Student: The target is a serine/threonine protein phosphatase 1 from the Terrabacteria group, possibly just one domain of it, and the starting design is a 63-residue minibinder.

Target sequence: MRRTIIIGDIHGCFDELLELLDEVDIQPDDLLVSVGDLVDRGPAPGAVVRLFRERPNSVVVMGNHERKHVREIFSYAQEITRLQLGDHYAETVEWMRALPYYFENEHVRVVHAAMLSGVPLSHQREEILCGSTRGERELTALFPDSYWHEHYTDTKPVVFGHHLTCSLV

Starting binder: MALPLDLVDPRTGRPIMVAIIVDDDGSLRLAMAGHRSSPSPVQDPEALREAAAELARRLRRRR

This is the structural model for those sequences.
Amino acid sequence: MRRTIIIGDIHGCFDELLELLDEVDIQPDDLLVSVGDLVDRGPAPGAVVRLFRERPNSVVVMGNHERKHVREIFSYAQEITRLQLGDHYAETVEWMRALPYYFENEHVRVVHAAMLSGVPLSHQREEILCGSTRGERELTALFPDSYWHEHYTDTKPVVFGHHLTCSLV
Amino acid sequence: MALPLDLVDPRTGRPIMVAIIVDDDGSLRLAMAGHRSSPSPVQDPEALREAAAELARRLRRRR
């Protein structure tokens, strides 16, 4: 049986990632999919990136934090990540540059931040998919009193990270 | 159905990692760091979406 394991935002939290992979009993033939935001804020971005780069059965979707590195839009979080990665920073950014903005198979779609229902994934705007500042403003203009996911009507599920920064009750 | 996975522990500011397991038949299960995977797959993707959306709403109200 081949499973697809979709992981929410990691933000450099390598130990928590290892605990979760152990919890799901990750197998070599499982497809491991990240919604993006592998880096920034947490203690071990290098180990997180290395895990995905070295795993053959894996996909990483572009998060807004990877895109900030690619576009050189830096705040504290990106400066700290650059220092944490050291000599590996430039090559890591080149790897990030090639990341897809979505993943889809027969059962599920994965985006970092959002997608518009009724628009094919190949026609979605990258700034909406990854949740850039401009993408966020566009979503707010389209849905001023609600969240984009409340308007998602397609039968195929979409899994996403980014917007919902919450803890379990 | 839209399934949010970005959870943050309010005490530490660090992410709480959540996974969706998609089995070969398309059934969905939820797993979290430090929790065992559910012993039964969620058979209704809408129920999973509603649970995730309700959790997000409750955490926003607690601010």

Where do they meet?

Tutor: The binder's first strand pairs with the target's strand at V158 to F160, and its second runs along target T4 to G8. Other contacts reach the target's helix from E16 to V24 and its loop from G161 to L168. All structures and binding effects here are estimates from modeling, untested by experiment. Each variant is compared with the incumbent, the best design so far.

Student: Does A2M/M17I/G26Y bind worse than the starting design?

Tutor: Yes, it is predicted to bind far worse. In the incumbent, binder A2 sits against target W148, H149, Y152 and F160, binder M17 against target I10, E16, L17 and L20, and binder G26 just grazes target H107. The variant has no reliable modeled placement. Larger side chains at 2 or 26 might cause crowding, but no single mutation can be blamed.

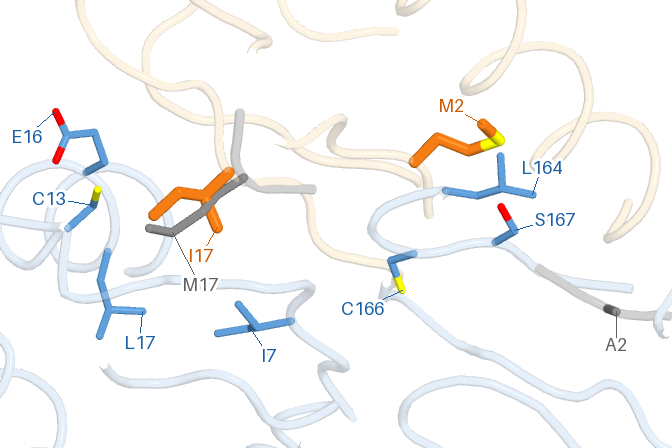
Binder mutations M17I and A2M, with old side chains in gray, new ones in orange, and target residues including I7, E16 and L17 in blue. In every panel, a dashed line is a polar contact in that particular model; the description keeps to bonds found in a majority of the models.

Student: Is the effect of D24N on affinity positive, negative or null?

Tutor: Null, by prediction. In a binder loop, D24 rests on target M1 and hydrogen bonds through its backbone to target H107. Asparagine keeps that bond and trades the M1 contact for packing and a backbone-directed hydrogen bond at target R2. The negative charge seems dispensable here.

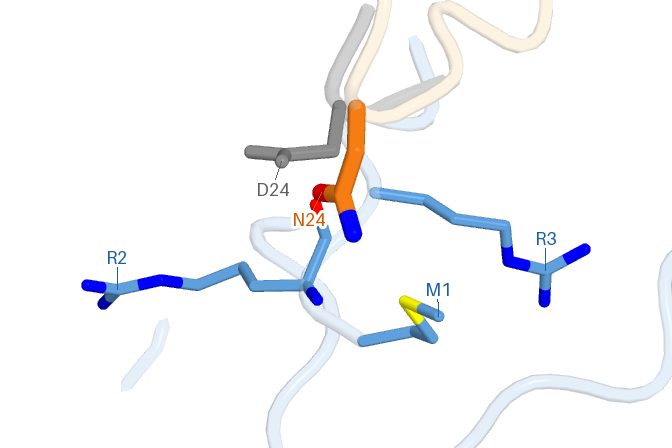
Binder mutation D24N with target M1, R2 and R3.

Student: Consider D6E. Does it raise, lower or preserve binding?

Tutor: It preserves predicted binding. Binder D6 lies against target G161, H162 and L164, close to the like charge of target D9. The longer glutamate adds contact with target H163 and loses a backbone hydrogen bond to target T165. It is still an acid beside an acid, so any repulsion presumably remains.

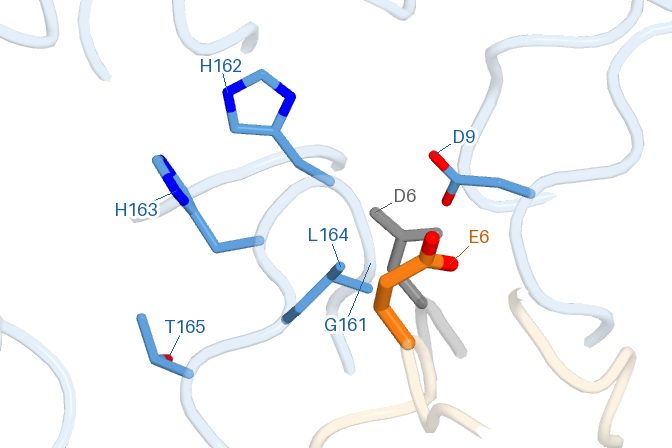
Binder mutation D6E with target D9 and the stretch from G161 to T165.

Student: Would you keep M17R/P41A/V42I or drop it?

Tutor: Either way; computed binding hardly shifts, so the starting design stays. Of the residues methionine touches, binder R17 retains only target E16, and a backbone hydrogen bond between binder V18 and target G8 disappears. Binder loop positions 41 and 42 have no lasting target contact before or after. The mutations could each be neutral, or could offset one another.

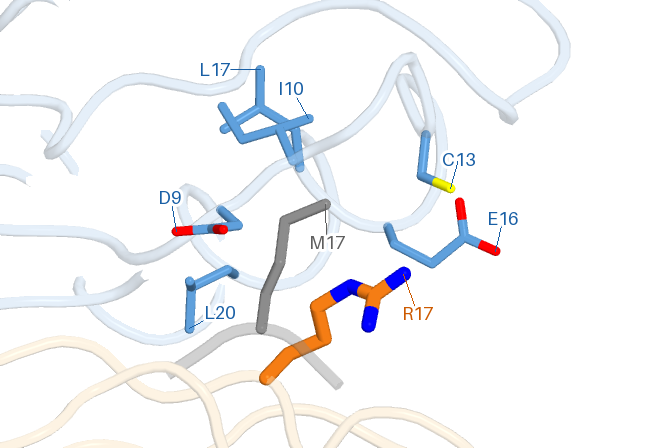
Binder mutation M17R with target residues including I10, E16, L17 and L20.

Student: Is the binder worse after I20V?

Tutor: No, it is expected to bind about the same. Position 20, in the binder's second strand, keeps its backbone hydrogen bond to target I6. Valine is also hydrophobic, branched and comfortable in a strand, which probably makes it an adequate substitute.

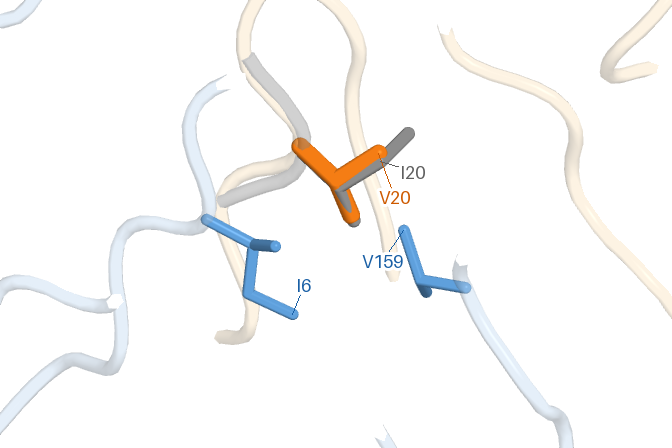
Binder mutation I20V with target I6 and V159.

Student: What about M17R/H35N/S40I: positive, negative or null?

Tutor: Positive in the prediction, and it becomes the incumbent. Binder R17 again gives up methionine's hydrophobic contacts and lies on target E16, but now also hydrogen bonds to the backbone of target D9. Binder H35 only brushes target E23, whereas N35 makes a backbone hydrogen bond to it. Binder position 40 stays out of steady contact. The new polar links may help, but M17R also appears in a neutral variant, and none of these mutations is tested alone.

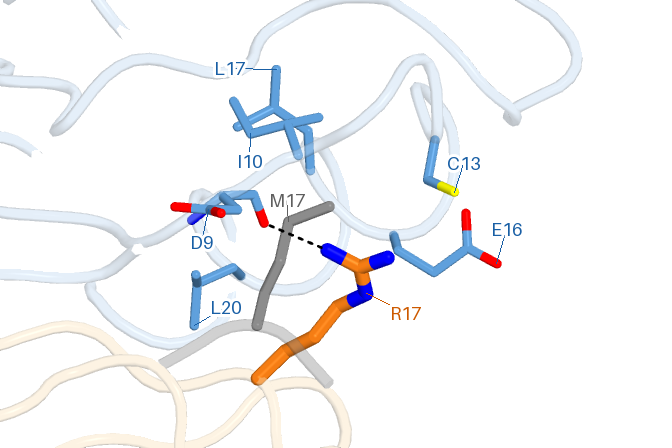
Binder mutation M17R with target residues including D9, I10 and E16.

Student: Does L3E raise, lower or preserve binding?

Tutor: It lowers predicted binding sharply. In the binder's first strand, L3 forms backbone hydrogen bonds with target V158 and F160 while its side chain covers target V159. Glutamate loses all of this and merely skims target H149. The binder shifts, and its M1 loses hold of target P157 and V158. A charge is probably too costly on this hydrophobic surface, so the strand pairing fails along with the packing.

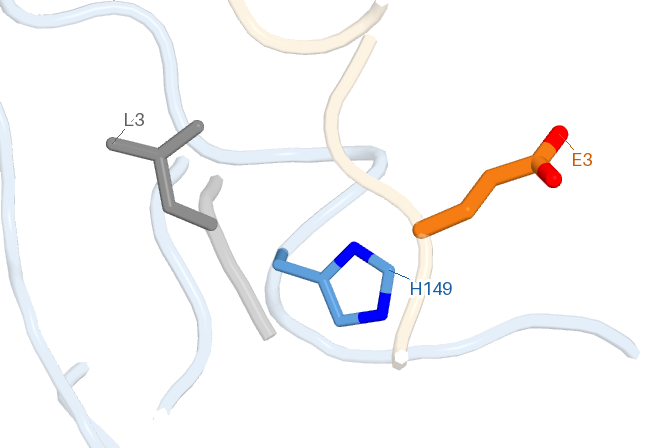
Binder mutation L3E near target H149, with the old binder superimposed on the new pose.

Student: Keep or drop A31G?

Tutor: Drop it; modeled binding suffers. Binder A31, in the third strand, lightly touches target L20, E23 and V24, and glycine makes no persistent contact. Even that small methyl group may be useful filler, and glycine's flexibility could also weaken the strand.

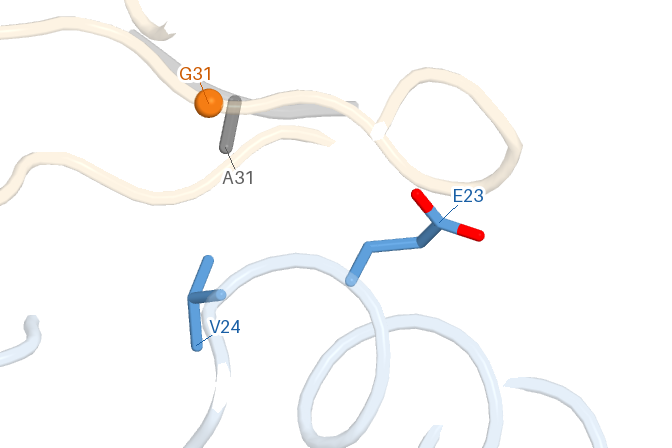
Binder mutation A31G with target E23 and V24.

Student: Is P4L/L5H/V8N a worse binder than the incumbent?

Tutor: Yes, much worse by prediction. In the incumbent, binder L5 nestles against target I6, I7, G8 and V159 and makes a backbone hydrogen bond with target F160. In the variant, L4 takes over those contacts, leaving proline's place on target F160 and T165, while binder H5 hydrogen bonds to target H163 and T165. Binder N8 still touches target L164 but lacks valine's backbone bond to T165.

The strand appears to slip by one residue, and binder M1 and A2 lose contacts too. That suggests this patch favors leucine and the strand's alignment matters, though the three effects cannot be separated.

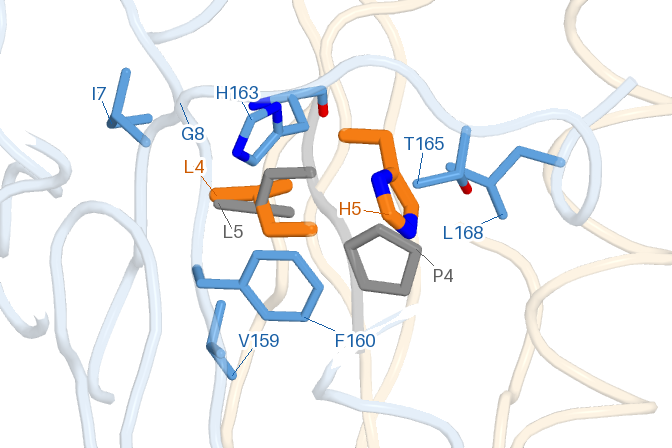
Binder mutations L5H and P4L with target residues including I7, V159, F160, H163 and T165.

Student: Is the effect of D6K/I20V/R49E positive, negative or null?

Tutor: Negative, according to the prediction. Lysine at binder position 6 removes the like-charge pairing with target D9 but meets another at target R41. It also loses aspartate's hydrogen bonds to the backbones of target D9 and T165. Binder V20 keeps its strand pairing, while R49E, in the binder's helix, gives up packing on target L168. Since I20V alone is neutral in the starting design, the charge reversals are the likelier causes.

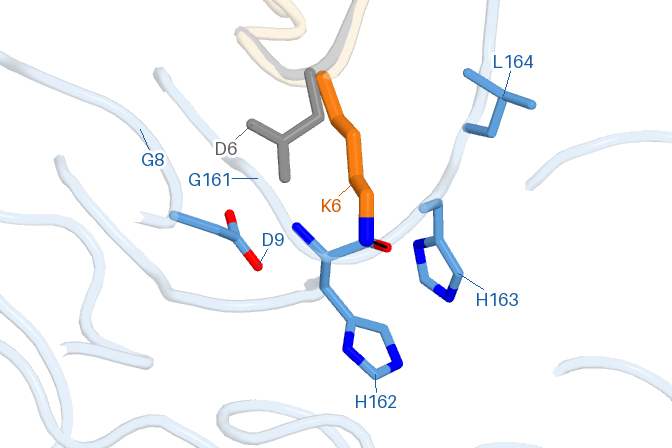
Binder mutation D6K with target residues including D9, H162, H163 and L164.

Student: Consider P15S. Is binding raised, lowered or preserved?

Tutor: Preserved, as modeled. Neither proline nor serine at this binder loop position steadily touches the target. Binder D6 loses a hydrogen bond to the backbone of target H162, with no evident cost.

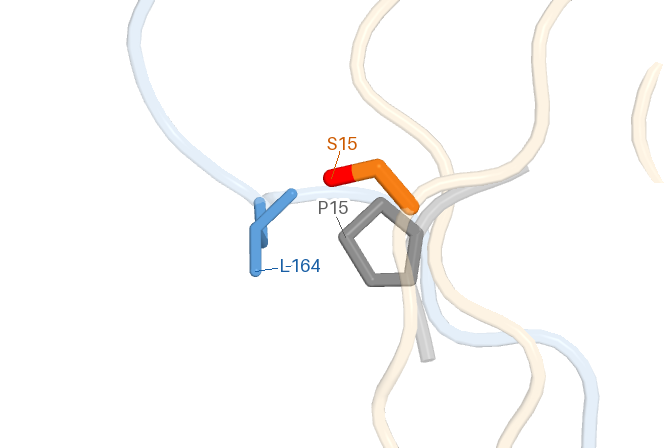
Binder mutation P15S with target L164.

Student: Would you keep V42I on its own?

Tutor: Keep it; predicted binding improves, making this the incumbent. Neither side chain at this binder loop position has stable contact with the target, so the interface doesn't explain the gain. An extra carbon might improve the binder's own packing, but that is a guess, and the earlier combination containing V42I shows no benefit.

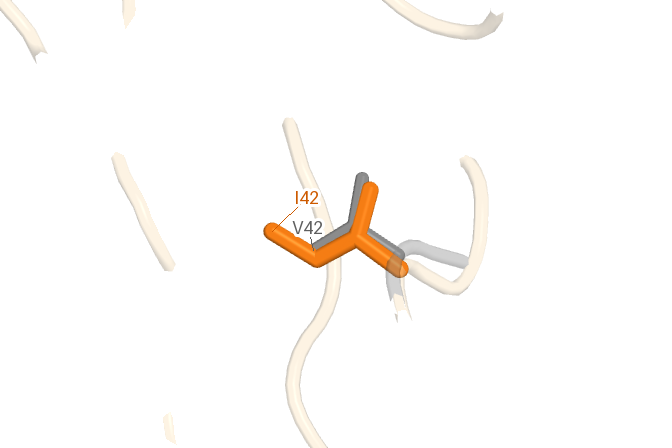
Binder mutation V42I, with no target residue near enough to draw.

Student: Does I20E make a worse binder?

Tutor: Yes, it is predicted to be far worse. In the incumbent, binder I20 pairs through its backbone with target I6 and packs against target V159. With glutamate, no dependable bound arrangement emerges. Given that valine is tolerated, the likely problem is a charge placed where a hydrophobic strand residue fits.

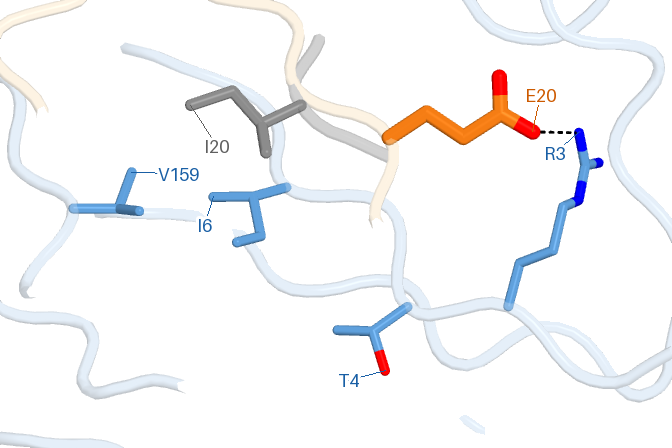
Binder mutation I20E with target R3, T4, I6 and V159.

Student: Is D9R on the binder positive, negative or null?

Tutor: Negative, in computed terms. This loop position makes no consistent target contact as either residue. However, binder R17 loses its hydrogen bond to the backbone of the target's own D9. The effect may be indirect, with the charge reversal unsettling the binder loop that carries R17.

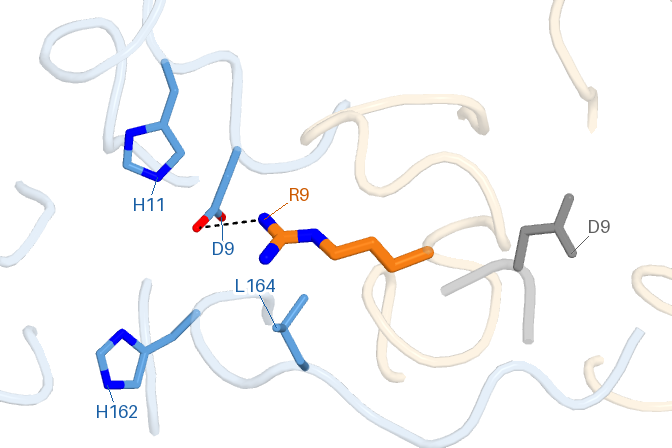
Binder mutation D9R with target D9, H11, H162 and L164, with the old binder superimposed on the new pose.

Student: Does L48Y raise, lower or preserve binding?

Tutor: It raises predicted binding, and this variant becomes the incumbent. Position 48 is in the binder's helix, and neither leucine nor tyrosine has a lasting target contact. The aromatic ring might brace the binder's fold, but the contacts offer no explanation.

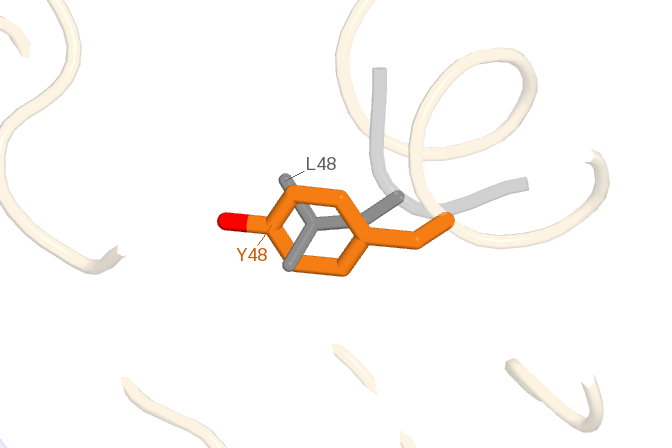
Binder mutation L48Y, with no target residue in drawing range.

Student: Keep or drop S37R?

Tutor: Either way; expected binding is about the same, and the incumbent stays. Binder S37, in a loop, hardly reaches target E23. Arginine forms salt bridges with target D22 and D25 and hydrogen bonds involving D22 and E23. The charges match, but salt bridges that compete with water and restrain a flexible side chain often yield little, which may be the case here.

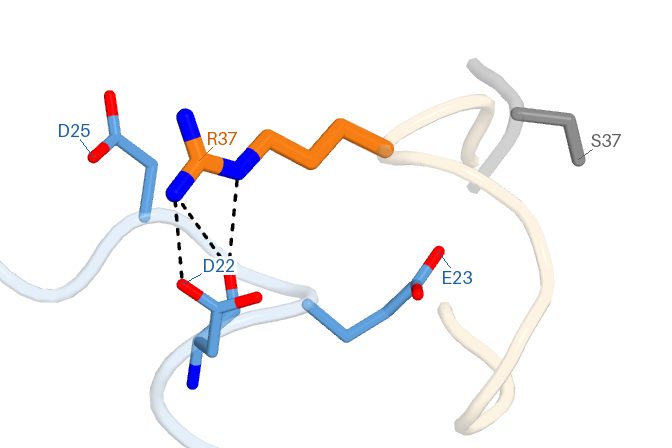
Binder mutation S37R with target D22, E23 and D25, with the old binder superimposed on the new pose.

Student: Is the binder worse after V22I?

Tutor: No, its modeled binding is about equal. In the binder's second strand, V22 packs against target T4 and H107, whereas isoleucine packs against H107 and V108. Both keep the backbone hydrogen bond to target T4, so either branched hydrophobic residue seems to serve.

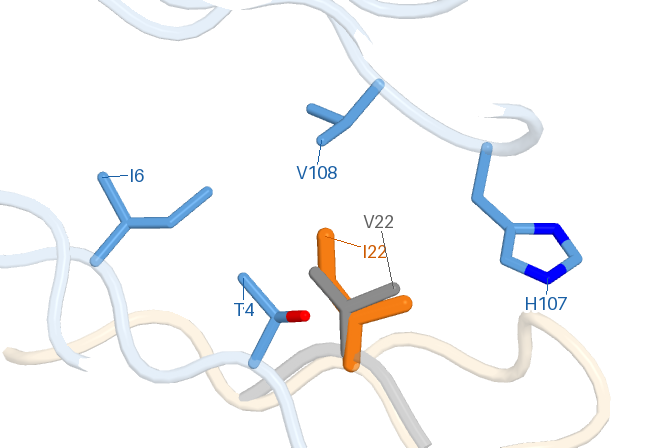
Binder mutation V22I with target T4, I6, H107 and V108.

Student: Is the effect of G34K positive, negative or null?

Tutor: Null, as predicted. This binder loop position keeps its backbone hydrogen bond to target E23. Lysine gains packing on target E19 while binder A33 loses it, perhaps an even exchange.

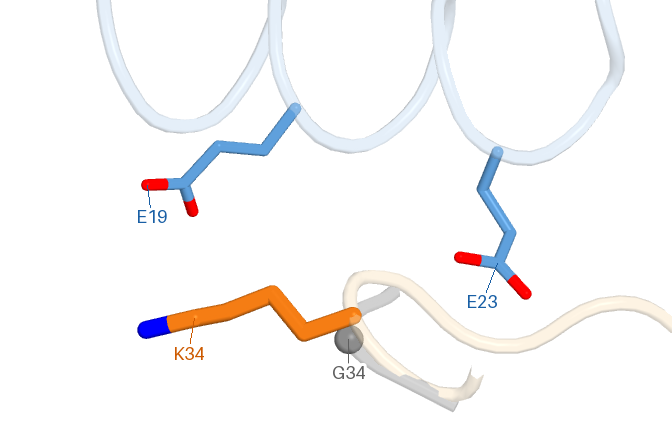
Binder mutation G34K with target E19 and E23.

Student: Which design is best overall?

Tutor: The one carrying M17R/H35N/S40I/V42I/L48Y. It is predicted to bind far better than the starting design, with a confidently modeled interface.

Final binder: MALPLDLVDPRTGRPIRVAIIVDDDGSLRLAMAGNRSSPIPIQDPEAYREAAAELARRLRRRR

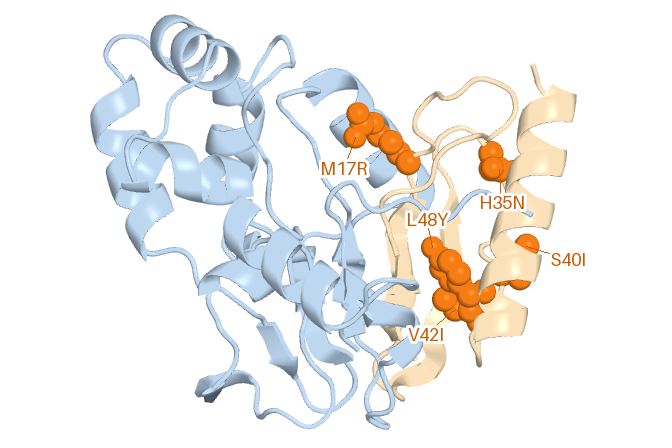
The final complex, with the target in pale blue, the binder in pale orange, and side chains that differ from the start as orange spheres.

Student: So what does this target want from a binder?

Tutor: The predictions favor two paired strands with hydrophobic side chains. Binder residues 1 to 5 follow target V158 to F160, with L3 and L5 covering V159 and nearby residues. Binder residues 20 to 22 follow target T4 to I6, and valine or isoleucine suits positions 20 and 22.

Around that core, they favor alanine over glycine at binder position 31 and accept either acid at 6. The best design also has R17 by target D9 and E16, and backbone hydrogen bonds from binder residues 34 to 36 to target E23. Binder I42 and Y48 help in the models without steady target contact.

The predictions argue against glutamate at binder position 3 or 20, arginine at 9, and combinations that shift the first strand. Reversing the charges at 6 and 49 together also fares poorly, and extra positive residues facing the target's acidic helix bring no predicted gain at 34 or 37.